# A helical minibinder against ribosomal protein L7AE

The starting design is a 93-residue minibinder that lays two helices against L7AE, a protein of the large ribosomal subunit from Clostridiaceae. All structures and effects described here come from a structure prediction model, and real binding may differ.

Target sequence: MQNKFIQFLGIAKRSGNVCEGYNKTEEFIKLKKLSLVIMSKESSDNTKKKFKVYCEKFKVPIIEDYSKEELGAILGREEINIIGILDKKIGDRLLELNIEESN

Starting design: SLARAESEFESELVELLMILGEKVKELGDEEGSRRLFEIALEALEPGAALADLMRKVRRLARDLMTNGEDRRRFRRRFRRLKRAYRRVMRARQ

Predicted structure:
Amino acid sequence: MQNKFIQFLGIAKRSGNVCEGYNKTEEFIKLKKLSLVIMSKESSDNTKKKFKVYCEKFKVPIIEDYSKEELGAILGREEINIIGILDKKIGDRLLELNIEESN
Amino acid sequence: SLARAESEFESELVELLMILGEKVKELGDEEGSRRLFEIALEALEPGAALADLMRKVRRLARDLMTNGEDRRRFRRRFRRLKRAYRRVMRARQ
Repeated sequence: MQNKFIQFLGIAKRSGNVCEGYNKTEEFIKLKKLSLVIMSKESSDNTKKKFKVYCEKFKVPIIEDYSKEELGAILGREEINIIGILDKKIGDRLLELNIEESN
Repeated sequence: SLARAESEFESELVELLMILGEKVKELGDEEGSRRLFEIALEALEPGAALADLMRKVRRLARDLMTNGEDRRRFRRRFRRLKRAYRRVMRARQ
């Protein structure tokens, strides 16, 4: 797969810079430990509303362009709806790659 | 073609970085993590010097790999990266 966003996210996961799932991501964003939230297209309306409020409050960017299956494959799962990125350099680069891939 | 050869090189480089990432996580090596991501960021820059990237990957692997199995796994993948590099160099001629 040649999608640079997905590849770099995989590297972030393998090096311990990714938190996975609703509960962990909610915990870490409240502790100001996240630089980026990645949420699947299929996340429920309630989940989307909640994390958009958190991301606005804590000034954390959010990406919603990927399916739960695409995100899951990176993490060795069938699917996942929410991922948090810890390191700011990594989060900033993932955001840049997402914008570049959208063009 | 050149584009295909460059894509193959990128694919092989990413595989090696994932192997190193697992090792960095296993060791809890914060400096190793920074070195890994600096290589990955450099690889994404236009005009990245591919030979320099390979040297940095090999150097980082040397510092992280402490057992024979890890070293053998890395060597097998690194040979793939070297082959992909040669394809890029041929395509640029």

On binder helix 1, V14, L17 and M18 rest against target Q7, I11 and G10, respectively, while binder E10 and E22 form salt bridges with target K4 and R14. Binder K25 lies along target R14, S15 and G16, near the like charge of target K13. On helix 2, binder L36, F37, A40, L41 and L44 cover a largely hydrophobic surface around target F8 and I11.

Each mutant is made from, and compared with, the working design, meaning the best binder so far.

## L to R at position 44

Binder L44, at the end of helix 2, touches target K4, F8, R93 and L97. Replacement with arginine is predicted to be deleterious. The model finds no reliable placement for this mutant, perhaps because a positive charge suits neither the aromatic ring nor its basic neighbours.

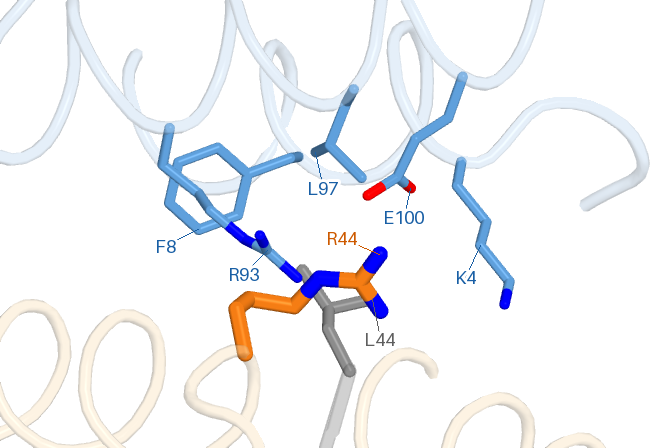
L to R at position 44, with the old side chain gray, the new one orange, and target K4, F8, R93, L97 and E100 blue. The close-ups each come from a single predicted structure, whose polar contacts are dashed; the text goes by what most predictions agree on, which may be fewer bonds.

## V to D at position 14

Aspartate replaces binder V14, which leans on target Q7 from helix 1. The predicted effect is deleterious, and valine stays. The binding arrangement becomes uncertain, possibly reflecting the cost of stripping water from a carboxylate at the interface.

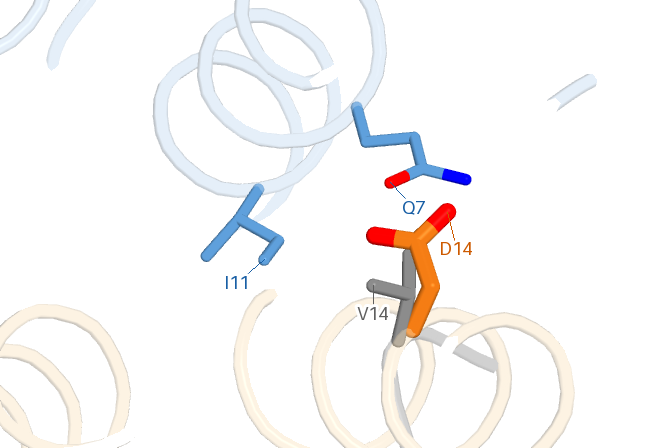
V to D at position 14, overlaid on the earlier pose, with target Q7 and I11.

## L to D at position 41

Binder L41, on helix 2, contacts target F8 and R93. Aspartate here is predicted to be strongly beneficial and enters the working design. It gives up F8 but stays against R93, now with a salt bridge. Elsewhere, binder L44 leaves target R93, and binder K25 moves away from target K13. A polar side chain plausibly suits this spot beside arginine better than leucine does.

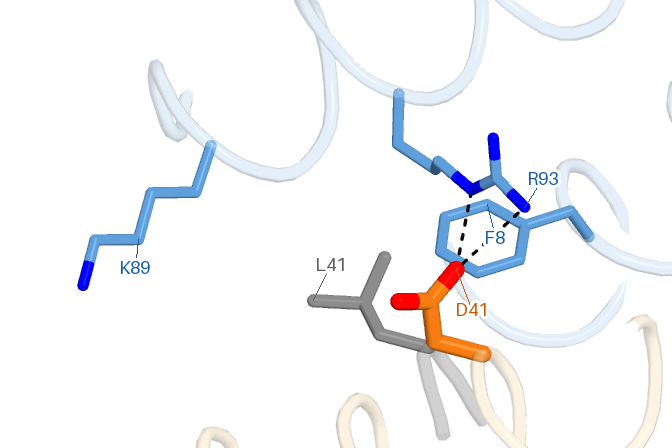
L to D at position 41, with target F8, K89 and R93.

## F to M at position 37

Methionine replaces binder F37, which reaches from helix 2 to target F8, I11, A12, S15 and I90. The replacement is predicted to be beneficial and is carried forward. M37 retains all these partners except S15, while binder A40 gains target I11 and binder S33 hydrogen-bonds to target N17. A flexible side chain may let the helix settle more closely, although binder K25 again approaches target K13.

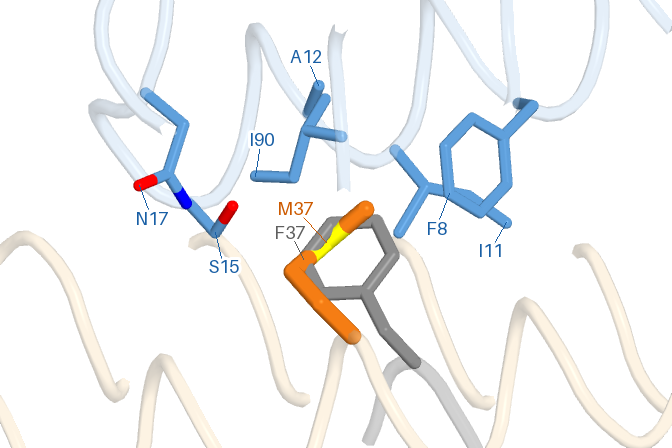
F to M at position 37, with target F8, I11, A12, S15, N17 and I90.

## S to R at position 33

Binder S33, the helix 2 residue hydrogen-bonded to target N17, becomes arginine. This is predicted to be deleterious, so serine remains. R33 touches N17 and forms a salt bridge with target D87, but the hydrogen bond is gone. The new ion pair apparently does not repay the loss of a compact polar contact.

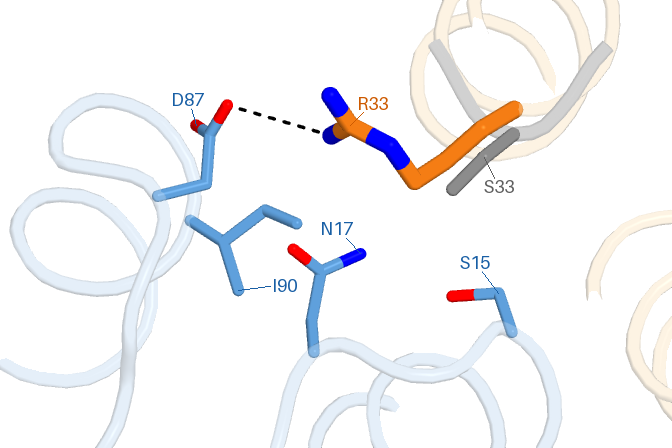
S to R at position 33, with target S15, N17, D87 and I90.

## M to S at position 18 and A to G at position 40

Binder M18 covers target G10, I11 and R14, and binder A40 meets target F8 and I11. Shrinking them to serine and glycine is predicted to be strongly deleterious, and neither is kept. No dependable complex emerges. Both replacements remove nonpolar surface, and glycine may loosen helix 2, but their contributions cannot be separated.

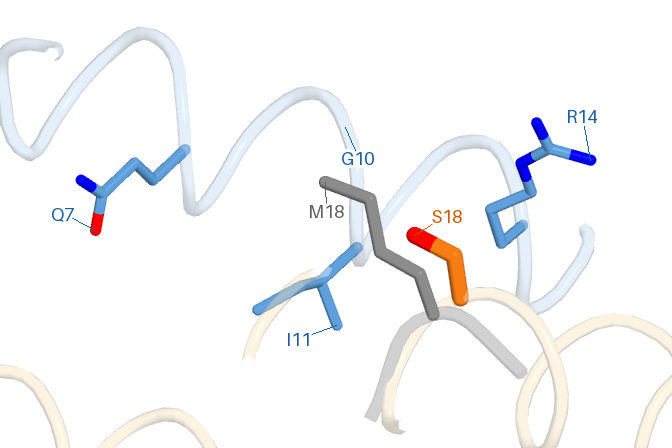
M to S at position 18, with target Q7, G10, I11 and R14.

## L to Q at position 36

Glutamine takes the place of binder L36, a helix 2 neighbour of target I11. The prediction is strongly deleterious, and leucine stays. Q36 only grazes target I11 and S15; binder V24 gains target S15, while binder V14 loses target Q7. A polar amide is probably a poor cover for the isoleucine.

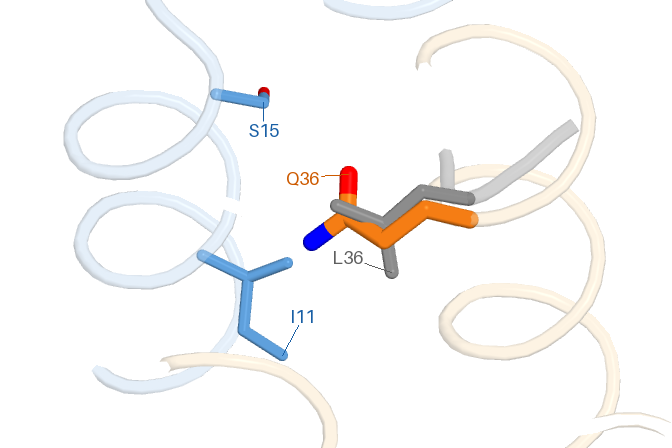
L to Q at position 36, with target I11 and S15.

## G to D at position 21

Binder G21, on helix 1, makes only glancing contact with target R14 and S15. Introducing aspartate is predicted to be strongly deleterious, so glycine is retained. The mutant cannot be placed with confidence. Despite the nearby positive charge, the helix may pass too close to the target to admit this side chain.

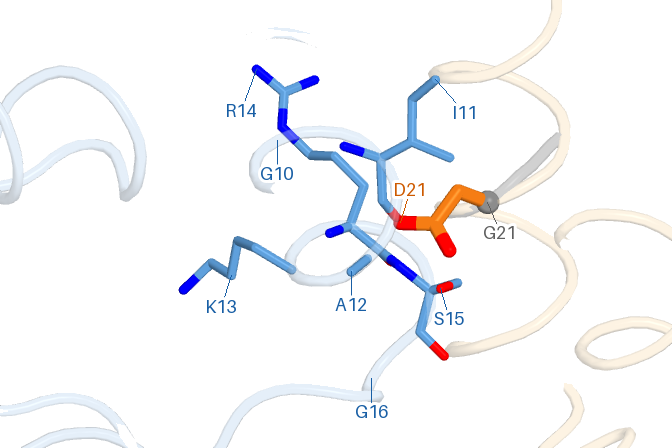
G to D at position 21, overlaid on the earlier pose, with target residues G10 through G16.

## L to N at position 44

Binder L44 now touches target K4, F8 and L97 and has a backbone hydrogen bond with K4. Asparagine is predicted to be deleterious here and is not adopted. Only the L97 contact survives. Binder K25 gains target R14, and binder S33 hydrogen-bonds to the backbone of target S15, but these seem not to offset the loss of target F8 and K4.

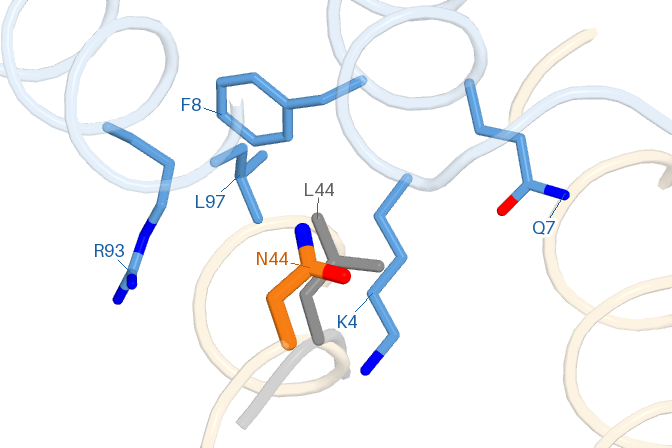
L to N at position 44, with target K4, Q7, F8, R93 and L97.

## E to I at position 38

Binder E38, on helix 2, has no lasting contact with the target. Changing it to isoleucine is predicted to be neutral, and the working design stands. Although binder K25 gains target R14, I38 itself finds no partner, which probably explains the indifference.

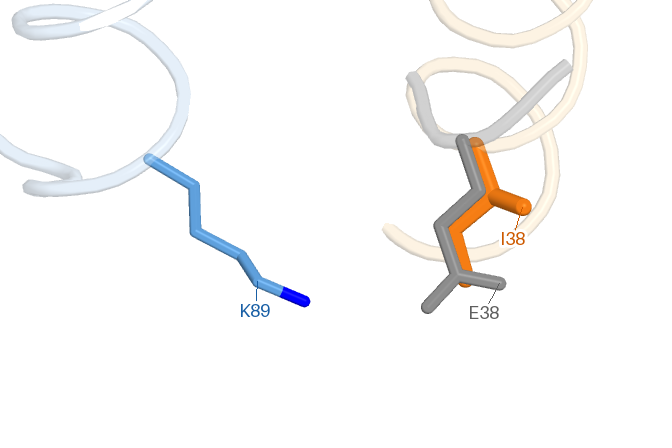
E to I at position 38, with target K89.

## L to A at position 13 and M to A at position 65

Alanine replaces both binder L13, in helix 1, and binder M65, in a loop; neither consistently touches the target. Together the replacements are predicted to be beneficial, and both join the working design. The alanines also stay off the target, and binder L44 loses target L97. The contacts do not explain the gain, and neither replacement can be credited alone.

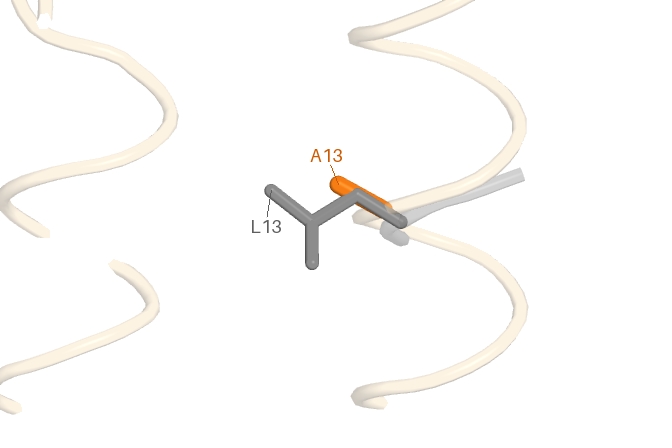
L to A at position 13, with no target residue near enough to draw.

## L to A at position 44

Binder L44, still against target K4 and F8, is shortened to alanine. A strongly deleterious effect is predicted, and leucine is kept. A44 merely brushes target K4 and R93, without the F8 contact or the backbone hydrogen bond. A methyl group appears too short to reach the ring.

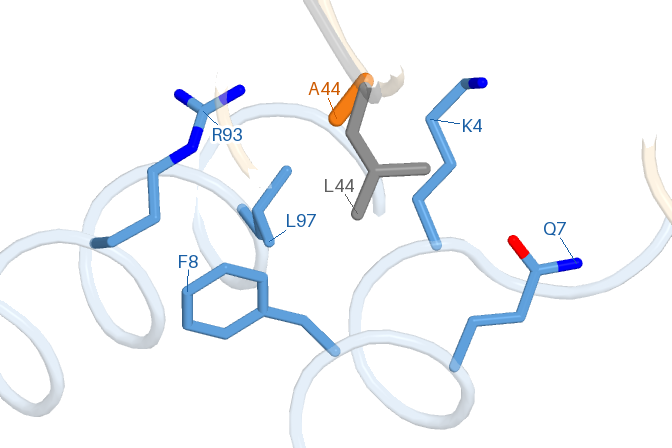
L to A at position 44, with target K4, Q7, F8, R93 and L97.

## L to H at position 44

Histidine replaces the same leucine beside target K4 and F8. It is predicted to be strongly deleterious and is set aside. H44 contacts target K4, R93 and L97 but loses F8 and the backbone hydrogen bond. Bulk alone therefore seems insufficient; leucine's shape and nonpolar character probably matter.

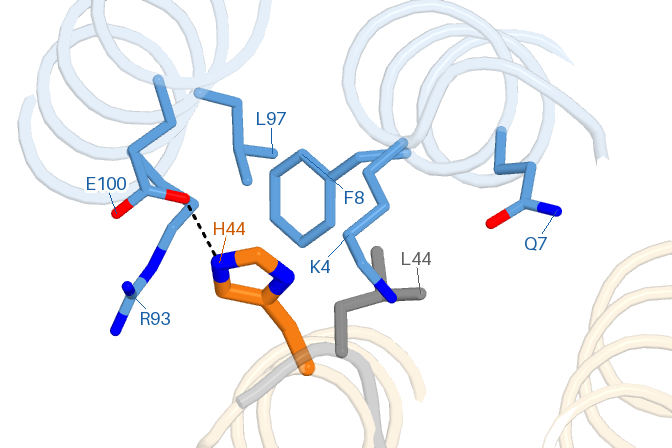
L to H at position 44, with target K4, Q7, F8, R93, L97 and E100.

## D to Y at position 41

Binder D41, salt-bridged to target R93, becomes tyrosine. The predicted outcome is neutral, so aspartate stays. Y41 lies against R93 without an ion pair, and binder L44 gains a backbone hydrogen bond with that arginine. The salt bridge thus appears replaceable. Unlike the original leucine, aspartate and tyrosine both carry a polar group and engage R93 without contacting target F8.

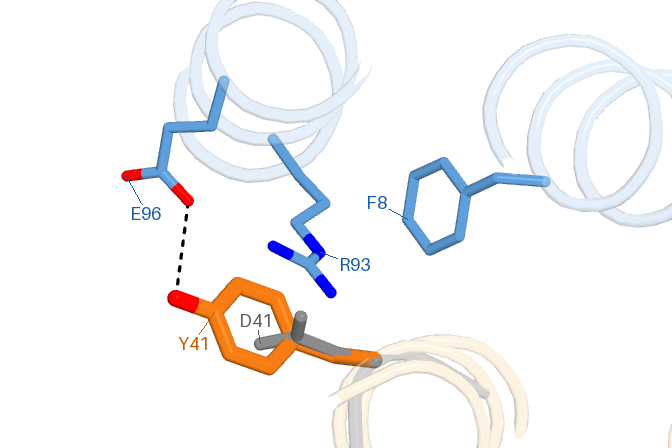
D to Y at position 41, with target F8, R93 and E96.

## E to P at position 10 and A to Q at position 40

Binder E10 touches target M1 and pairs with target K4, while binder A40 sits against target F8 and I11. Replacing them with proline and glutamine is predicted to be strongly deleterious, and the mutant is dropped. The binder adopts a different pose, with P10 disengaged and Q40 touching target I11 and hydrogen-bonding to target Q7. The lost salt bridge, a distorted helix 1 or crowding at position 40 could each contribute.

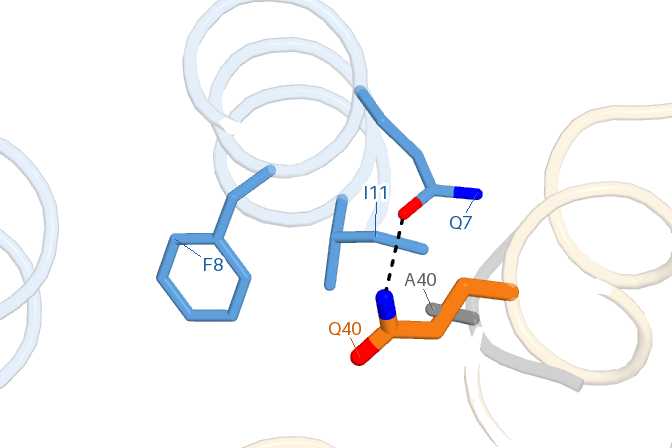
A to Q at position 40, with the old binder overlaid on the new pose and target Q7, F8 and I11 drawn.

## A to I at position 40

Isoleucine replaces binder A40 opposite target F8 and I11. This replacement is predicted to be strongly deleterious, leaving the working design unchanged. The model settles on no convincing arrangement. Since isoleucine matches the hydrophobic surroundings, its branched bulk is the likely problem.

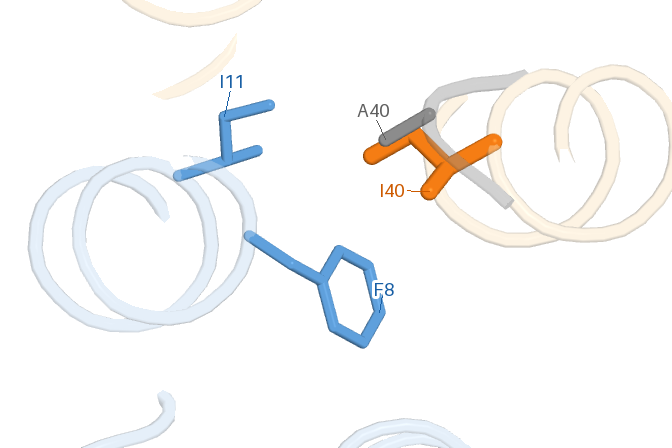
A to I at position 40, with target F8 and I11.

## S to E at position 7

Binder S7, early in helix 1, lightly brushes target M1. Glutamate is predicted to be neutral and is not carried forward. Its contact with M1 is just as faint, suggesting that this peripheral position contributes little.

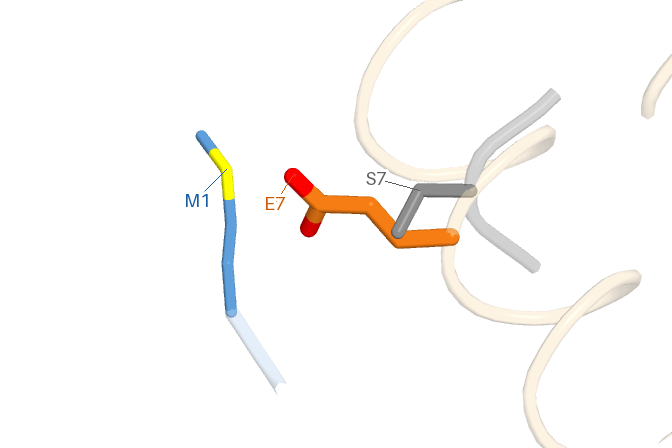
S to E at position 7, with target M1.

## V to N at position 24 and E to W at position 38

Binder V24 skims target S15 from helix 1, and binder E38 has no regular target partner. Asparagine and tryptophan at these positions are together predicted to be strongly deleterious, and both are discarded. N24 and W38 make only marginal contact with target S15 and K89, respectively. Binder L44 gains target Q7 and binder K25 leaves target K13, but binder L36 loses target I11 and binder A40 loses target F8. Disturbed central packing may explain the result, though either replacement could be responsible.

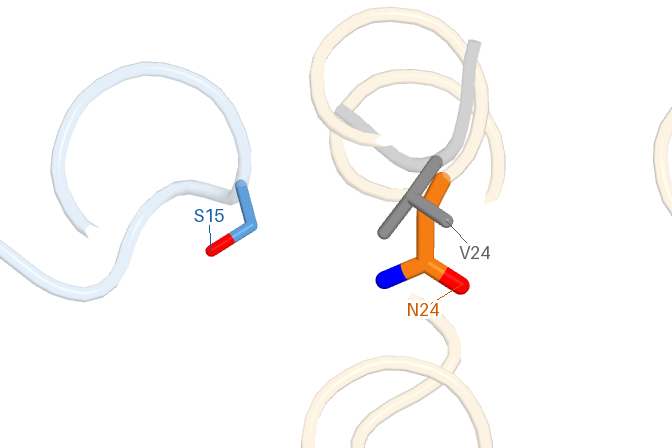
V to N at position 24, with target S15.

## A to E at position 40

Binder A40, facing target F8 and I11, becomes glutamate. The change is predicted to be strongly deleterious, and alanine remains. No trustworthy pose results. As with isoleucine, space is probably lacking, and burying a charge would add to the cost.

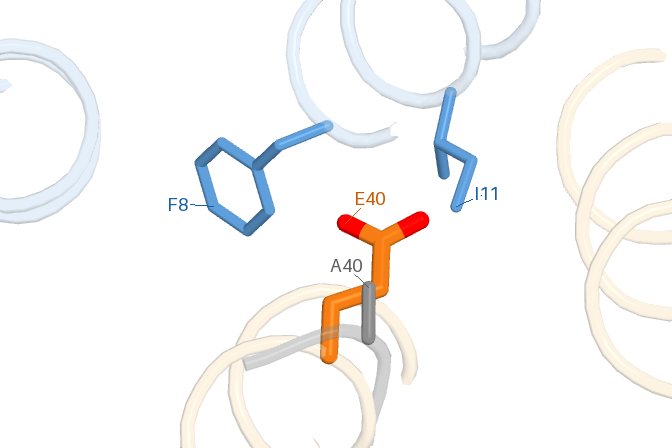
A to E at position 40, overlaid on the earlier pose, with target F8 and I11.

## The final design and what the target favors

The best design carries L to A at position 13, F to M at position 37, L to D at position 41 and M to A at position 65. It is predicted to be far better than the start, and its interface is modelled with confidence.

Final design: SLARAESEFESEAVELLMILGEKVKELGDEEGSRRLMEIADEALEPGAALADLMRKVRRLARDLATNGEDRRRFRRRFRRLKRAYRRVMRARQ

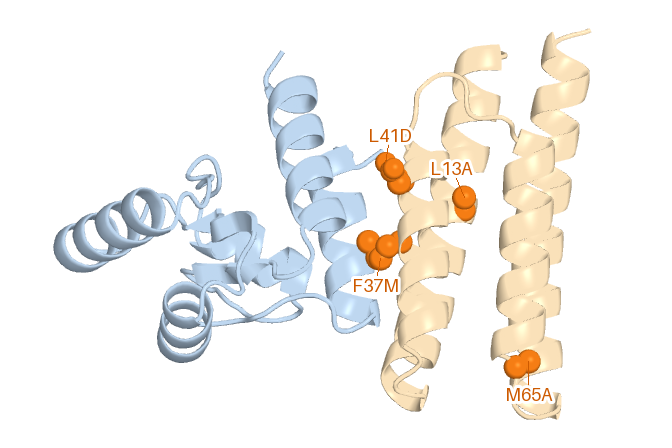
The final complex, with the target pale blue, the binder pale orange and side chains that differ from the start as orange spheres.

The predictions favor a closely fitted nonpolar cover for target F8 and I11, supplied by binder V14, L17, M18, L36, M37, A40 and L44. Fit matters alongside hydrophobicity: position 37 prefers methionine to phenylalanine, position 40 prefers alanine to the larger residues tried, and position 44 prefers leucine to arginine, asparagine, alanine or histidine.

Around this core, the favored design meets the target's basic residues with acids. Binder E10 pairs with target K4, binder E22 with target R14, and binder D41 and E45 with target R93, although tyrosine serves about as well at position 41. Binder S33 adds a hydrogen bond to target N17.

The predictions argue against putting charged or polar groups into the hydrophobic cover, crowding binder G21 or A40, and shortening binder L44. They also suggest that a new contact at the rim seldom makes up for lost packing against target F8 and I11.